The target was a UPF0033 domain-containing protein from Caldisphaera.

Target sequence: MKKIDLTNLDCPEPMVLAYRELSKLDQGEEVEIIMDNEDCAYSSYNLIKNSGVALVTIVNETNKLYKLHVIKLRDLRNSMFAL

Starting nanobody, numbered sequentially along the chain: EVQLVESGGGLVQPGRSLTLSCAASGFTVSTNLTGWYRQAPGKQRELVAAIFFDFIKYADSVKGRFTISRDNAKNSIYLQMNSLRPEDTALYYCAALSVETERWYWGQGTQVTVSS

A model of the two together, with the target as the first chain:
Amino acid sequence: MKKIDLTNLDCPEPMVLAYRELSKLDQGEEVEIIMDNEDCAYSSYNLIKNSGVALVTIVNETNKLYKLHVIKLRDLRNSMFAL
Amino acid sequence: EVQLVESGGGLVQPGRSLTLSCAASGFTVSTNLTGWYRQAPGKQRELVAAIFFDFIKYADSVKGRFTISRDNAKNSIYLQMNSLRPEDTALYYCAALSVETERWYWGQGTQVTVSS
């Protein structure tokens, strides 16, 4: 499982990079994404969840450390949400 | 080619308002990160406001006074600046971070000067 560290970045840059990583995943691939900003982490979770192309969970492991686990279900380019 | 063209800067008195505009071409503002940065003489460039999908962020110094907005039909973003202060004096840049290229793109900047 690929692990991506998006800590020490100013929000919302981590959201953009997380969304880009989602677009790179093939069906069935998984990624773990680590962020250190609460607003950015939960906004990324909602963006990925609402995309309709992946399953996503979020866990706050410590103060200001958030881990997203993403499982790709289908190609983002073919999403009916036009994302 | 990505282009960002700012307009709307000028000299204004403290307490007045100004609206900045940024017309984008070569990418779509609705699906990429866009925003406003500013740089005062002798200081580092700093974020003013950013928008990505439904997410909006402001610098603490401008919260409640500045509002970023997006017009998808015109592929443009705006910055409404109310209750302007001398410390808002800076060169204001339109900027974007592209999802596809993972690169930052910058406009030429528009000067805002707040002085009596």
């Amino acid at each position: 499982m690929k692990k991506i560290d998006l800590t020490n970045l100013d929000c919302p840059e981590p959201m953009v990079l997380a969304y880009r990583e989602l677009s790179k995943l093939d069906q069935g691939e998984e990624v773990e994404i680590i962020m250190d900003n609460e607003d950015c982490a939960y906004s990324s979770y909602n963006l990925i969840k609402n995309s309709g192309v992946a399953l996503v969970t979020i866990v706050n492991e410590t103060n200001k450390l958030y881990k997203l686990h993403v499982i790709k279900l289908r190609d983002l380019r073919n999403s009916m949400f036009a994302l | 080619e990505v282009q960002l063209v700012e307009s709307g800067g000028g000299l204004v008195q403290p307490g007045r308002s100004l609206t900045l505009s940024c017309a984008a071409s070569g990418f779509t503002v609705s699906t990429n990160l866009t925003g406003w940065y500013r740089q005062a003489p002798g200081k580092q460039r700093e974020l003013v406001a950013a928008i990505f999908f439904d997410f909006i962020k402001y610098a603490d110094s401008v919260k409640g006074r500045f509002t970023i907005s997006r017009d998808n039909a015109k592929n443009s973003i705006y910055l409404q600046m109310n209750s302007l202060r001398p410390e808002d004096t800076a060169l204001y840049y339109c900027a974007a971070l592209s999802v596809e290229t993972e690169r930052w793109y910058w406009g030429q900047g528009t000067q805002v000067t707040v002085s009596s």

All structures and binding outcomes described here were predicted by computation, not measured.

## Variant 1: E100Q+W104N

E100Q+W104N ranked far lower than the starting nanobody, which served as the template, the best design so far. Both substitutions lay in the binder's CDR3 loop, where Glu100 had hydrogen-bonded through its backbone to target Arg20 and Trp104 had grazed target Glu13. The variant could not be placed reliably on the target. Glutamine can make the same backbone bond, so the old contacts did not readily explain the loss.

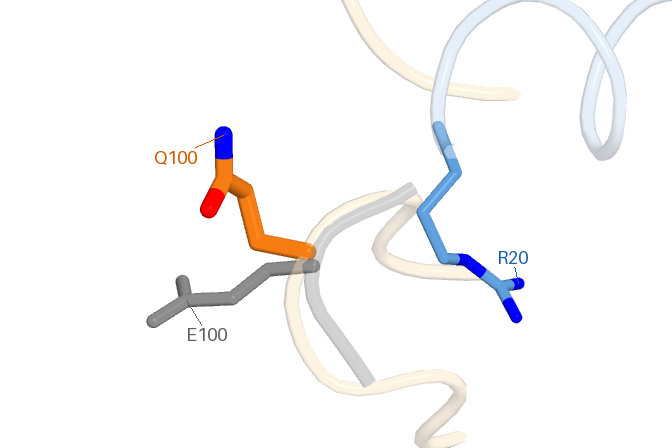
E100Q beside target Arg20, with the old side chain in gray, the new one in orange and the target in blue. The close-ups each come from a single predicted structure, whose polar contacts are dashed; the discussion ignores those that don't recur across predictions.

## Variant 2: E102T

The single CDR3 substitution E102T was predicted to bind better. Glu102 had rested on target Arg20 and formed salt bridges with Arg20 and Lys24, but it also sat near the target's negatively charged Glu21. Threonine gave up those interactions and lay against target Leu17. Relief of charge repulsion, together with the new nonpolar contact, probably outweighed the salt bridges. E102T became part of the template.

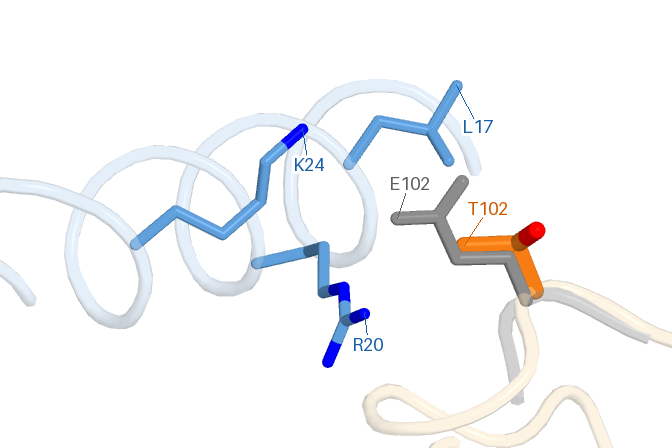
E102T with target Leu17, Arg20 and Lys24.

## Variant 3: F53M+F55R

Predicted affinity was much lower with F53M+F55R. In CDR2, Phe53 had leaned on target Tyr19 and Leu47, while Phe55 had covered target Cys11, Pro12, Met15, Asp39 and Ser43. With both rings replaced by flexible chains, no dependable binding mode emerged. Arginine might have seemed a partner for Asp39, but much of the surrounding patch was nonpolar and may have accommodated a charge poorly.

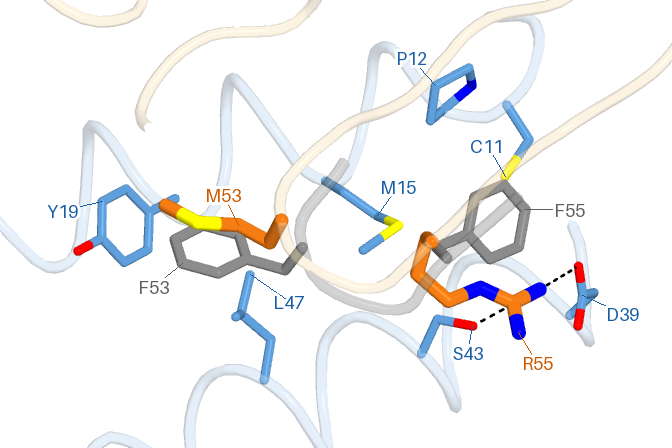
F53M+F55R with target residues including Pro12, Met15, Tyr19, Asp39 and Leu47.

## Variant 4: F52W+F55M

F52W+F55M scored far below the template. Binder Phe52 had occupied a hydrophobic surface formed by the target's helical residues Met15, Val16, Tyr19 and Leu47, next to the patch under binder Phe55. The variant's position on the target was uncertain. Tryptophan may have been too large for this site, although its effect could not be separated from that of the methionine.

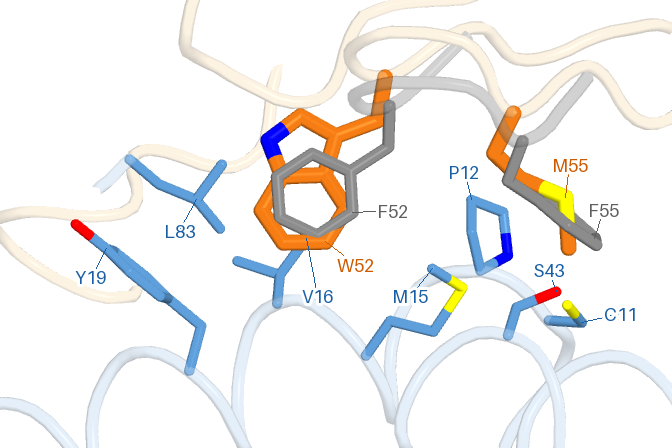
F52W+F55M near target Pro12, Met15, Val16 and Tyr19, among others.

## Variant 5: F52L+L97I

Together, F52L+L97I were expected to hurt binding severely. Leucine removed the flat ring that Phe52 had laid against the target helices, and isoleucine reshaped CDR3 residue Leu97, which had touched target Glu13 and Val16. No convincing complex was obtained. Both substitutions kept a hydrophobic side chain, suggesting that shape mattered as well as nonpolar character.

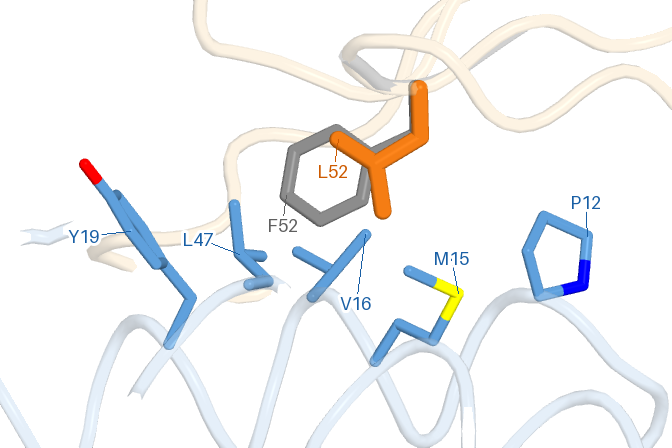
F52L overlaid on the template's pose, with target Pro12, Met15, Val16, Tyr19 and Leu47.

## Variant 6: F53Q+V99Q

The F53Q+V99Q variant was predicted to bind much worse. Gln53 still reached target Leu47 but no longer met Tyr19. In CDR3, Val99 had sat against target Tyr19 and Arg20, whereas Gln99 made only a backbone hydrogen bond to Arg20. Binder Thr102 also gained contact with that arginine. Stripping nonpolar partners from the tyrosine ring was a plausible cause of the decline.

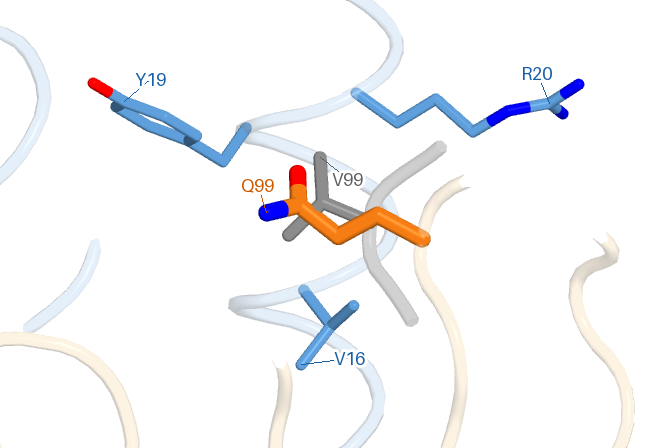
V99Q with target Val16, Tyr19 and Arg20.

## Variant 7: L33I+F53Y

L33I+F53Y ranked much lower than the template. Leu33, in CDR1, had rested on target Pro12 and Val16, and Phe53 on target Tyr19 and Leu47. The substitutions only moved a branch point and added a hydroxyl, yet the modelled complex became unreliable. Either could have disturbed a close fit, and the pair did not show which.

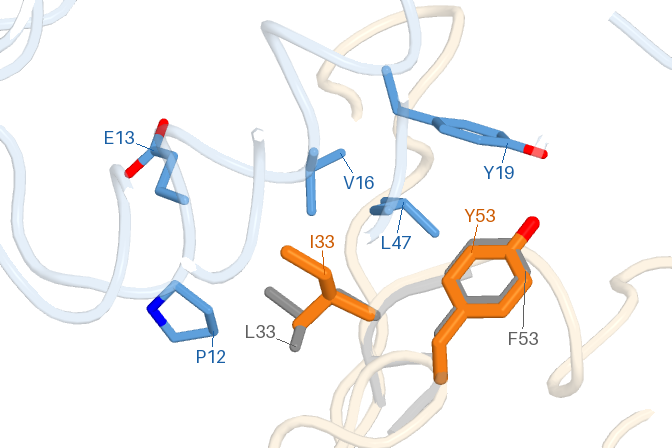
L33I+F53Y superimposed on the template's pose, with target Pro12, Glu13, Val16, Tyr19 and Leu47.

## Variant 8: L33V+W104F

With L33V+W104F, predicted affinity was far lower. The shorter Val33 lost target Pro12 and only brushed Val16, while Phe104 made no lasting contact. Binder Ala50, Phe55 and Leu97 also parted from target Pro12, Ser43 and Glu13, respectively. In return, binder Phe53 reached target Met15, and binder Asp54 hydrogen-bonded to target Ser43 and Asn46. These gains apparently could not offset looser packing around the proline.

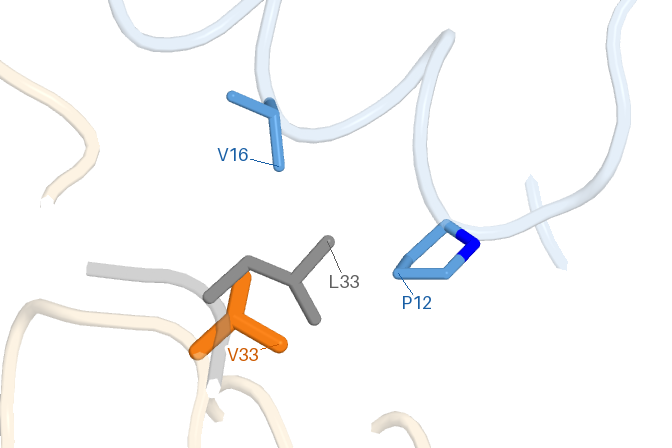
L33V beside target Pro12 and Val16.

## Variant 9: L33Y

On its own, L33Y scored below the template. Tyrosine kept leucine's contacts with target Pro12 and Val16 and added Met15, but its neighbours changed partners. Binder Leu97 and Trp104 came onto Pro12, while binder Ala50 and Phe55 left it, and Phe55 also lost target Cys11. The new ring may have competed with Phe55 for space, at a cost greater than its local gain.

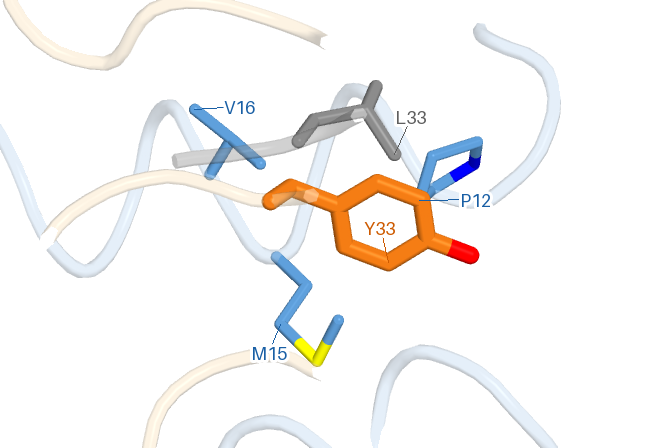
L33Y with target Pro12, Met15 and Val16.

## Variant 10: A50G+L97R

A50G+L97R was predicted to bind far worse. Glycine deleted the methyl group with which Ala50, in CDR2, had touched target Pro12, and arginine put a long, charged chain where Leu97 had met target Glu13 and Val16. No trustworthy binding geometry resulted. Lost packing, a more flexible backbone or the added charge could each have contributed.

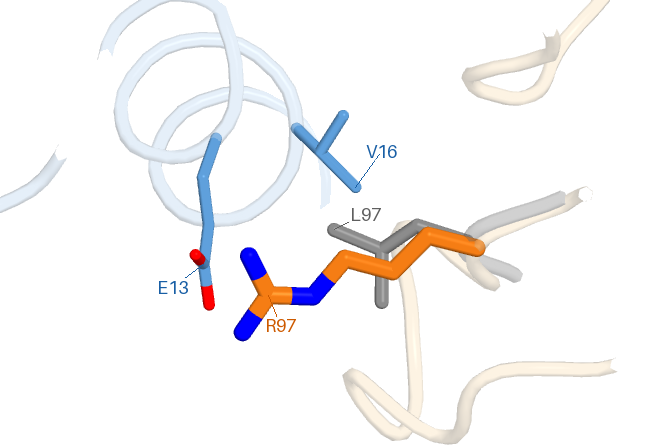
L97R laid over the template's pose, beside target Glu13 and Val16.

## Variant 11: F55N+L97R

The combination F55N+L97R was expected to hurt greatly. Alongside the arginine in CDR3, it placed a small polar amide where the Phe55 ring had spread over target Cys11, Pro12, Met15, Asp39 and Ser43. The variant had no well-defined placement. Asparagine was probably a poor cover for the nonpolar part of that surface, though it was not tested alone.

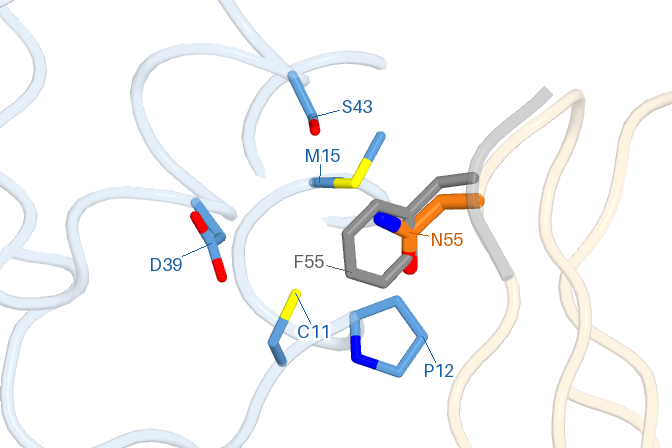
F55N with target Cys11, Pro12, Met15, Asp39 and Ser43.

## Variant 12: F52Y

F52Y, which added only a hydroxyl, ranked far lower. Tyr52 retained target Met15, Val16 and Leu47 but lost Tyr19. Binder Phe53 and Val99 lost Tyr19 as well, with Val99 gaining target Val16. A hydroxyl needs both room and a hydrogen-bond partner, and here it seemed to break up the hydrophobic cluster around the target's tyrosine.

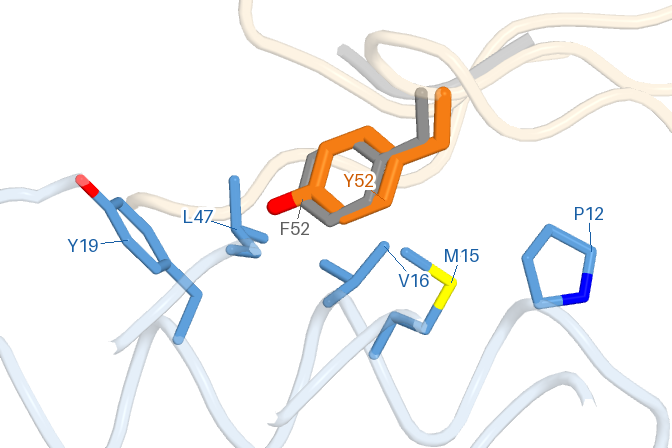
F52Y among target Pro12, Met15, Val16, Tyr19 and Leu47.

## Variant 13: L97R

L97R alone left predicted affinity essentially unchanged. Arg97 stayed against target Glu13 and formed a salt bridge with it, but gave up Val16. Binder Val99 gained a backbone hydrogen bond to target Arg20, and binder Thr102 lost target Leu17. Gains and losses appeared to cancel, and the template kept leucine. This result pointed to A50G and F55N, alone or in concert with the arginine, as the likely problems in variants 10 and 11.

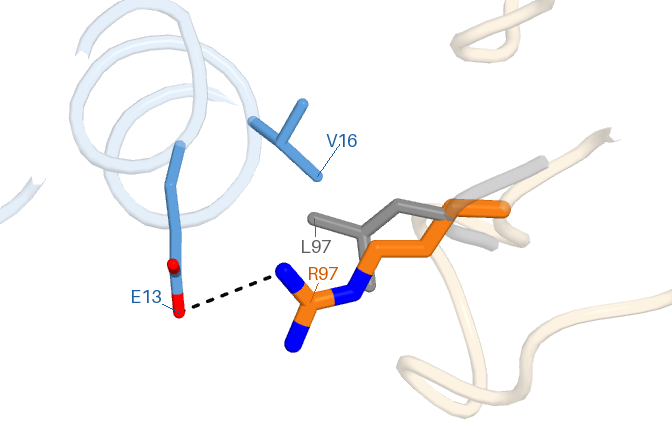
L97R next to target Glu13 and Val16.

## Variant 14: L33W+F55V

L33W+F55V scored above the template. Trp33 covered target Pro12 and Met15, where leucine had touched Pro12 and Val16. Val55 vacated most of phenylalanine's patch, keeping target Met15 and adding Leu47. Binder Lys57 now formed a salt bridge with target Asp39 and a hydrogen bond with Ser43, and binder Asp54 hydrogen-bonded to target Asn50, although binder Ala50 lost Pro12.

The substitutions may have been complementary, with the smaller valine leaving room for both the tryptophan and the lysine. Neither could be credited alone, and both were carried into the template.

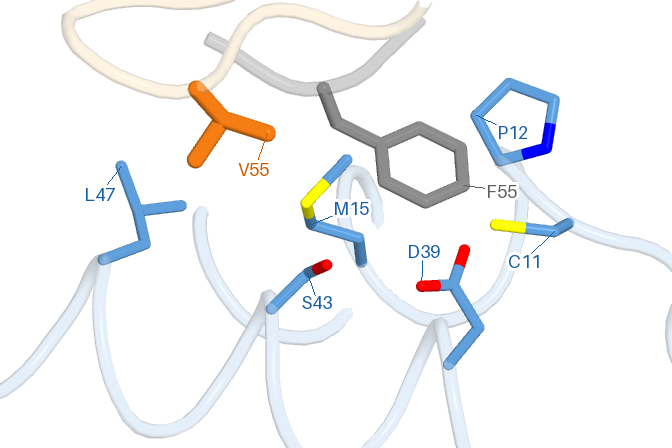
F55V with target Cys11, Pro12, Met15, Asp39, Ser43 and Leu47.

## Variant 15: F52Y+F53W

Against the updated template, F52Y+F53W was predicted to bind much worse. Phe52 had still been seated on target Met15, Val16, Tyr19 and Leu47, and Phe53 on target Tyr19, Leu47 and Leu83. The variant's arrangement was too uncertain to interpret. Given variant 12, the hydroxyl at position 52 may have been enough to cause the loss, leaving the effect of Trp53 unknown.

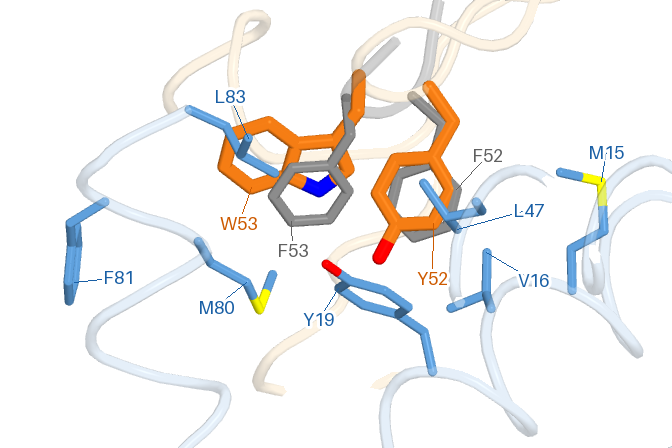
F52Y+F53W with target residues including Met15, Val16, Tyr19, Leu47 and Leu83.

## Variant 16: L97Q+T101V

Predicted affinity was far lower for L97Q+T101V. In this template, Leu97 lay against target Pro12, Glu13 and Val16, whereas Thr101 only skimmed target Arg20. The variant found no reliable orientation. A polar amide in place of the well-packed leucine was the more obvious suspect, but valine could also have altered the CDR3 loop.

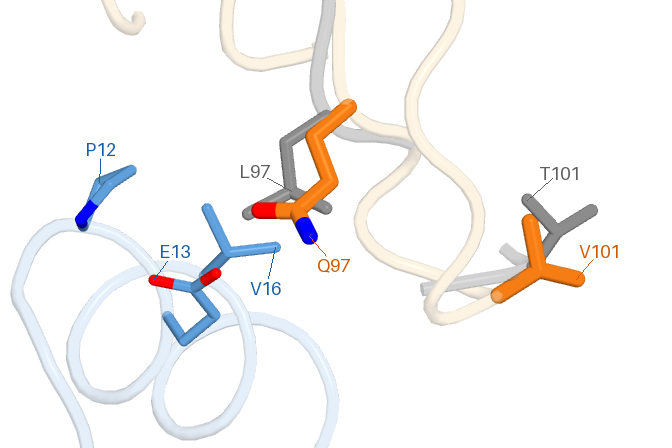
L97Q+T101V overlaid on the template's pose, with target Pro12, Glu13 and Val16.

## Variant 17: L97I

By itself, L97I was expected to hurt binding. Ile97 kept target Pro12 and Val16 but lost Glu13, which both leucine and arginine had reached. Binder Trp33 shifted from target Met15 to Val16, binder Val55 also lost Met15, and the hydrogen bond from binder Lys57 to target Ser43 disappeared. Branching closer to the backbone probably changed how the whole interface settled.

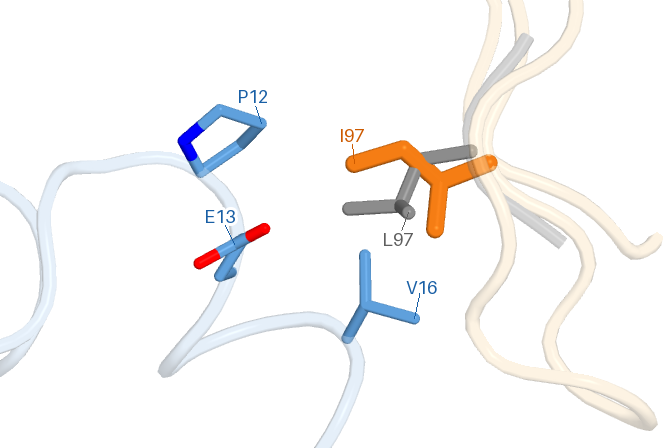
L97I beside target Pro12, Glu13 and Val16.

## Variant 18: T34V+S98L

T34V+S98L ranked higher than the template, and both substitutions were kept. Position 34, in CDR1, had no persistent target contact before or after, and position 98, in CDR3, remained only lightly in touch with target Val16. The contacts therefore did not explain the gain. One or both of the more hydrophobic residues may have steadied the loops bearing binder Trp33 and Leu97.

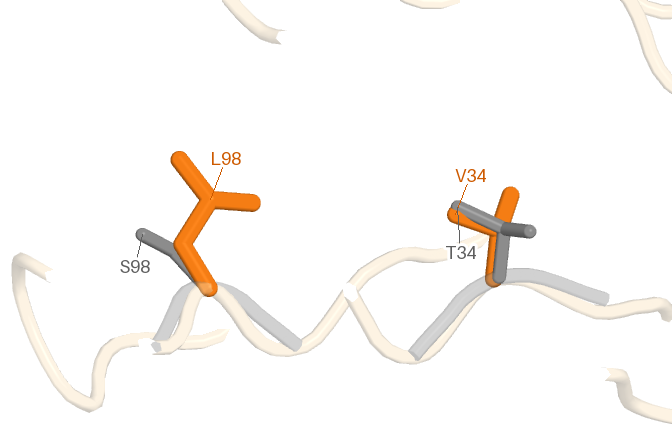
T34V+S98L, with no target residue near enough to be drawn.

## What the target wanted from a binder

The best design overall carried L33W+T34V+F55V+S98L+E102T. It was predicted to bind far better than the starting nanobody, and its interface was modelled with confidence.

Final sequence: EVQLVESGGGLVQPGRSLTLSCAASGFTVSTNWVGWYRQAPGKQRELVAAIFFDVIKYADSVKGRFTISRDNAKNSIYLQMNSLRPEDTALYYCAALLVETTRWYWGQGTQVTVSS

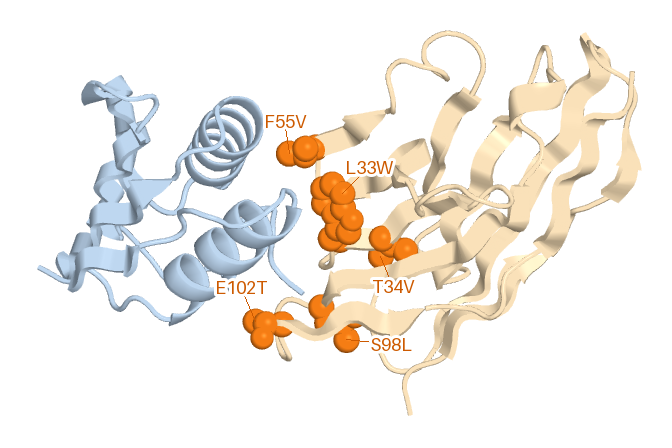
The final complex, with the target in pale blue, the binder in pale orange and the side chains changed from the start as orange spheres.

The predictions favored a closely fitted hydrophobic surface over the target's helices. Binder Phe52 lay at its centre, on target Met15, Val16, Tyr19 and Leu47. An aromatic Phe53 and a compact, nonpolar Val99 completed the cluster around Tyr19, with Phe53 also touching target Leu47 and Phe81. Around target Pro12 and Met15, the preferred arrangement paired a large Trp33 with a small Val55. Binder position 97 was best served by a side chain that reached target Glu13: leucine was retained, and arginine did about as well in an earlier template.

Polar contacts surrounded this core in the favored design. Binder Lys57 engaged target Asp39 and Ser43, binder Asp54 bonded to target Asn50, and binder Trp104 rested on target Pro12 while bonding to Glu13. The backbone of binder Val99 and Glu100 held target Arg20. At binder position 102, a neutral threonine against target Leu17 was preferred to glutamate, and the nonpolar pair Val34 and Leu98 was expected to help despite making little contact.

The predictions argued most directly against tyrosine at binder position 52, isoleucine at 97, and tyrosine at 33 alongside Phe55. Paired substitutions also counselled, less conclusively, against shortening residue 33, placing glycine at 50, replacing Trp104, or making positions 53, 55 and 99 polar. Even conservative substitutions in the core were often unfavorable, so each side chain's size and shape had to suit its neighbours as well as the target.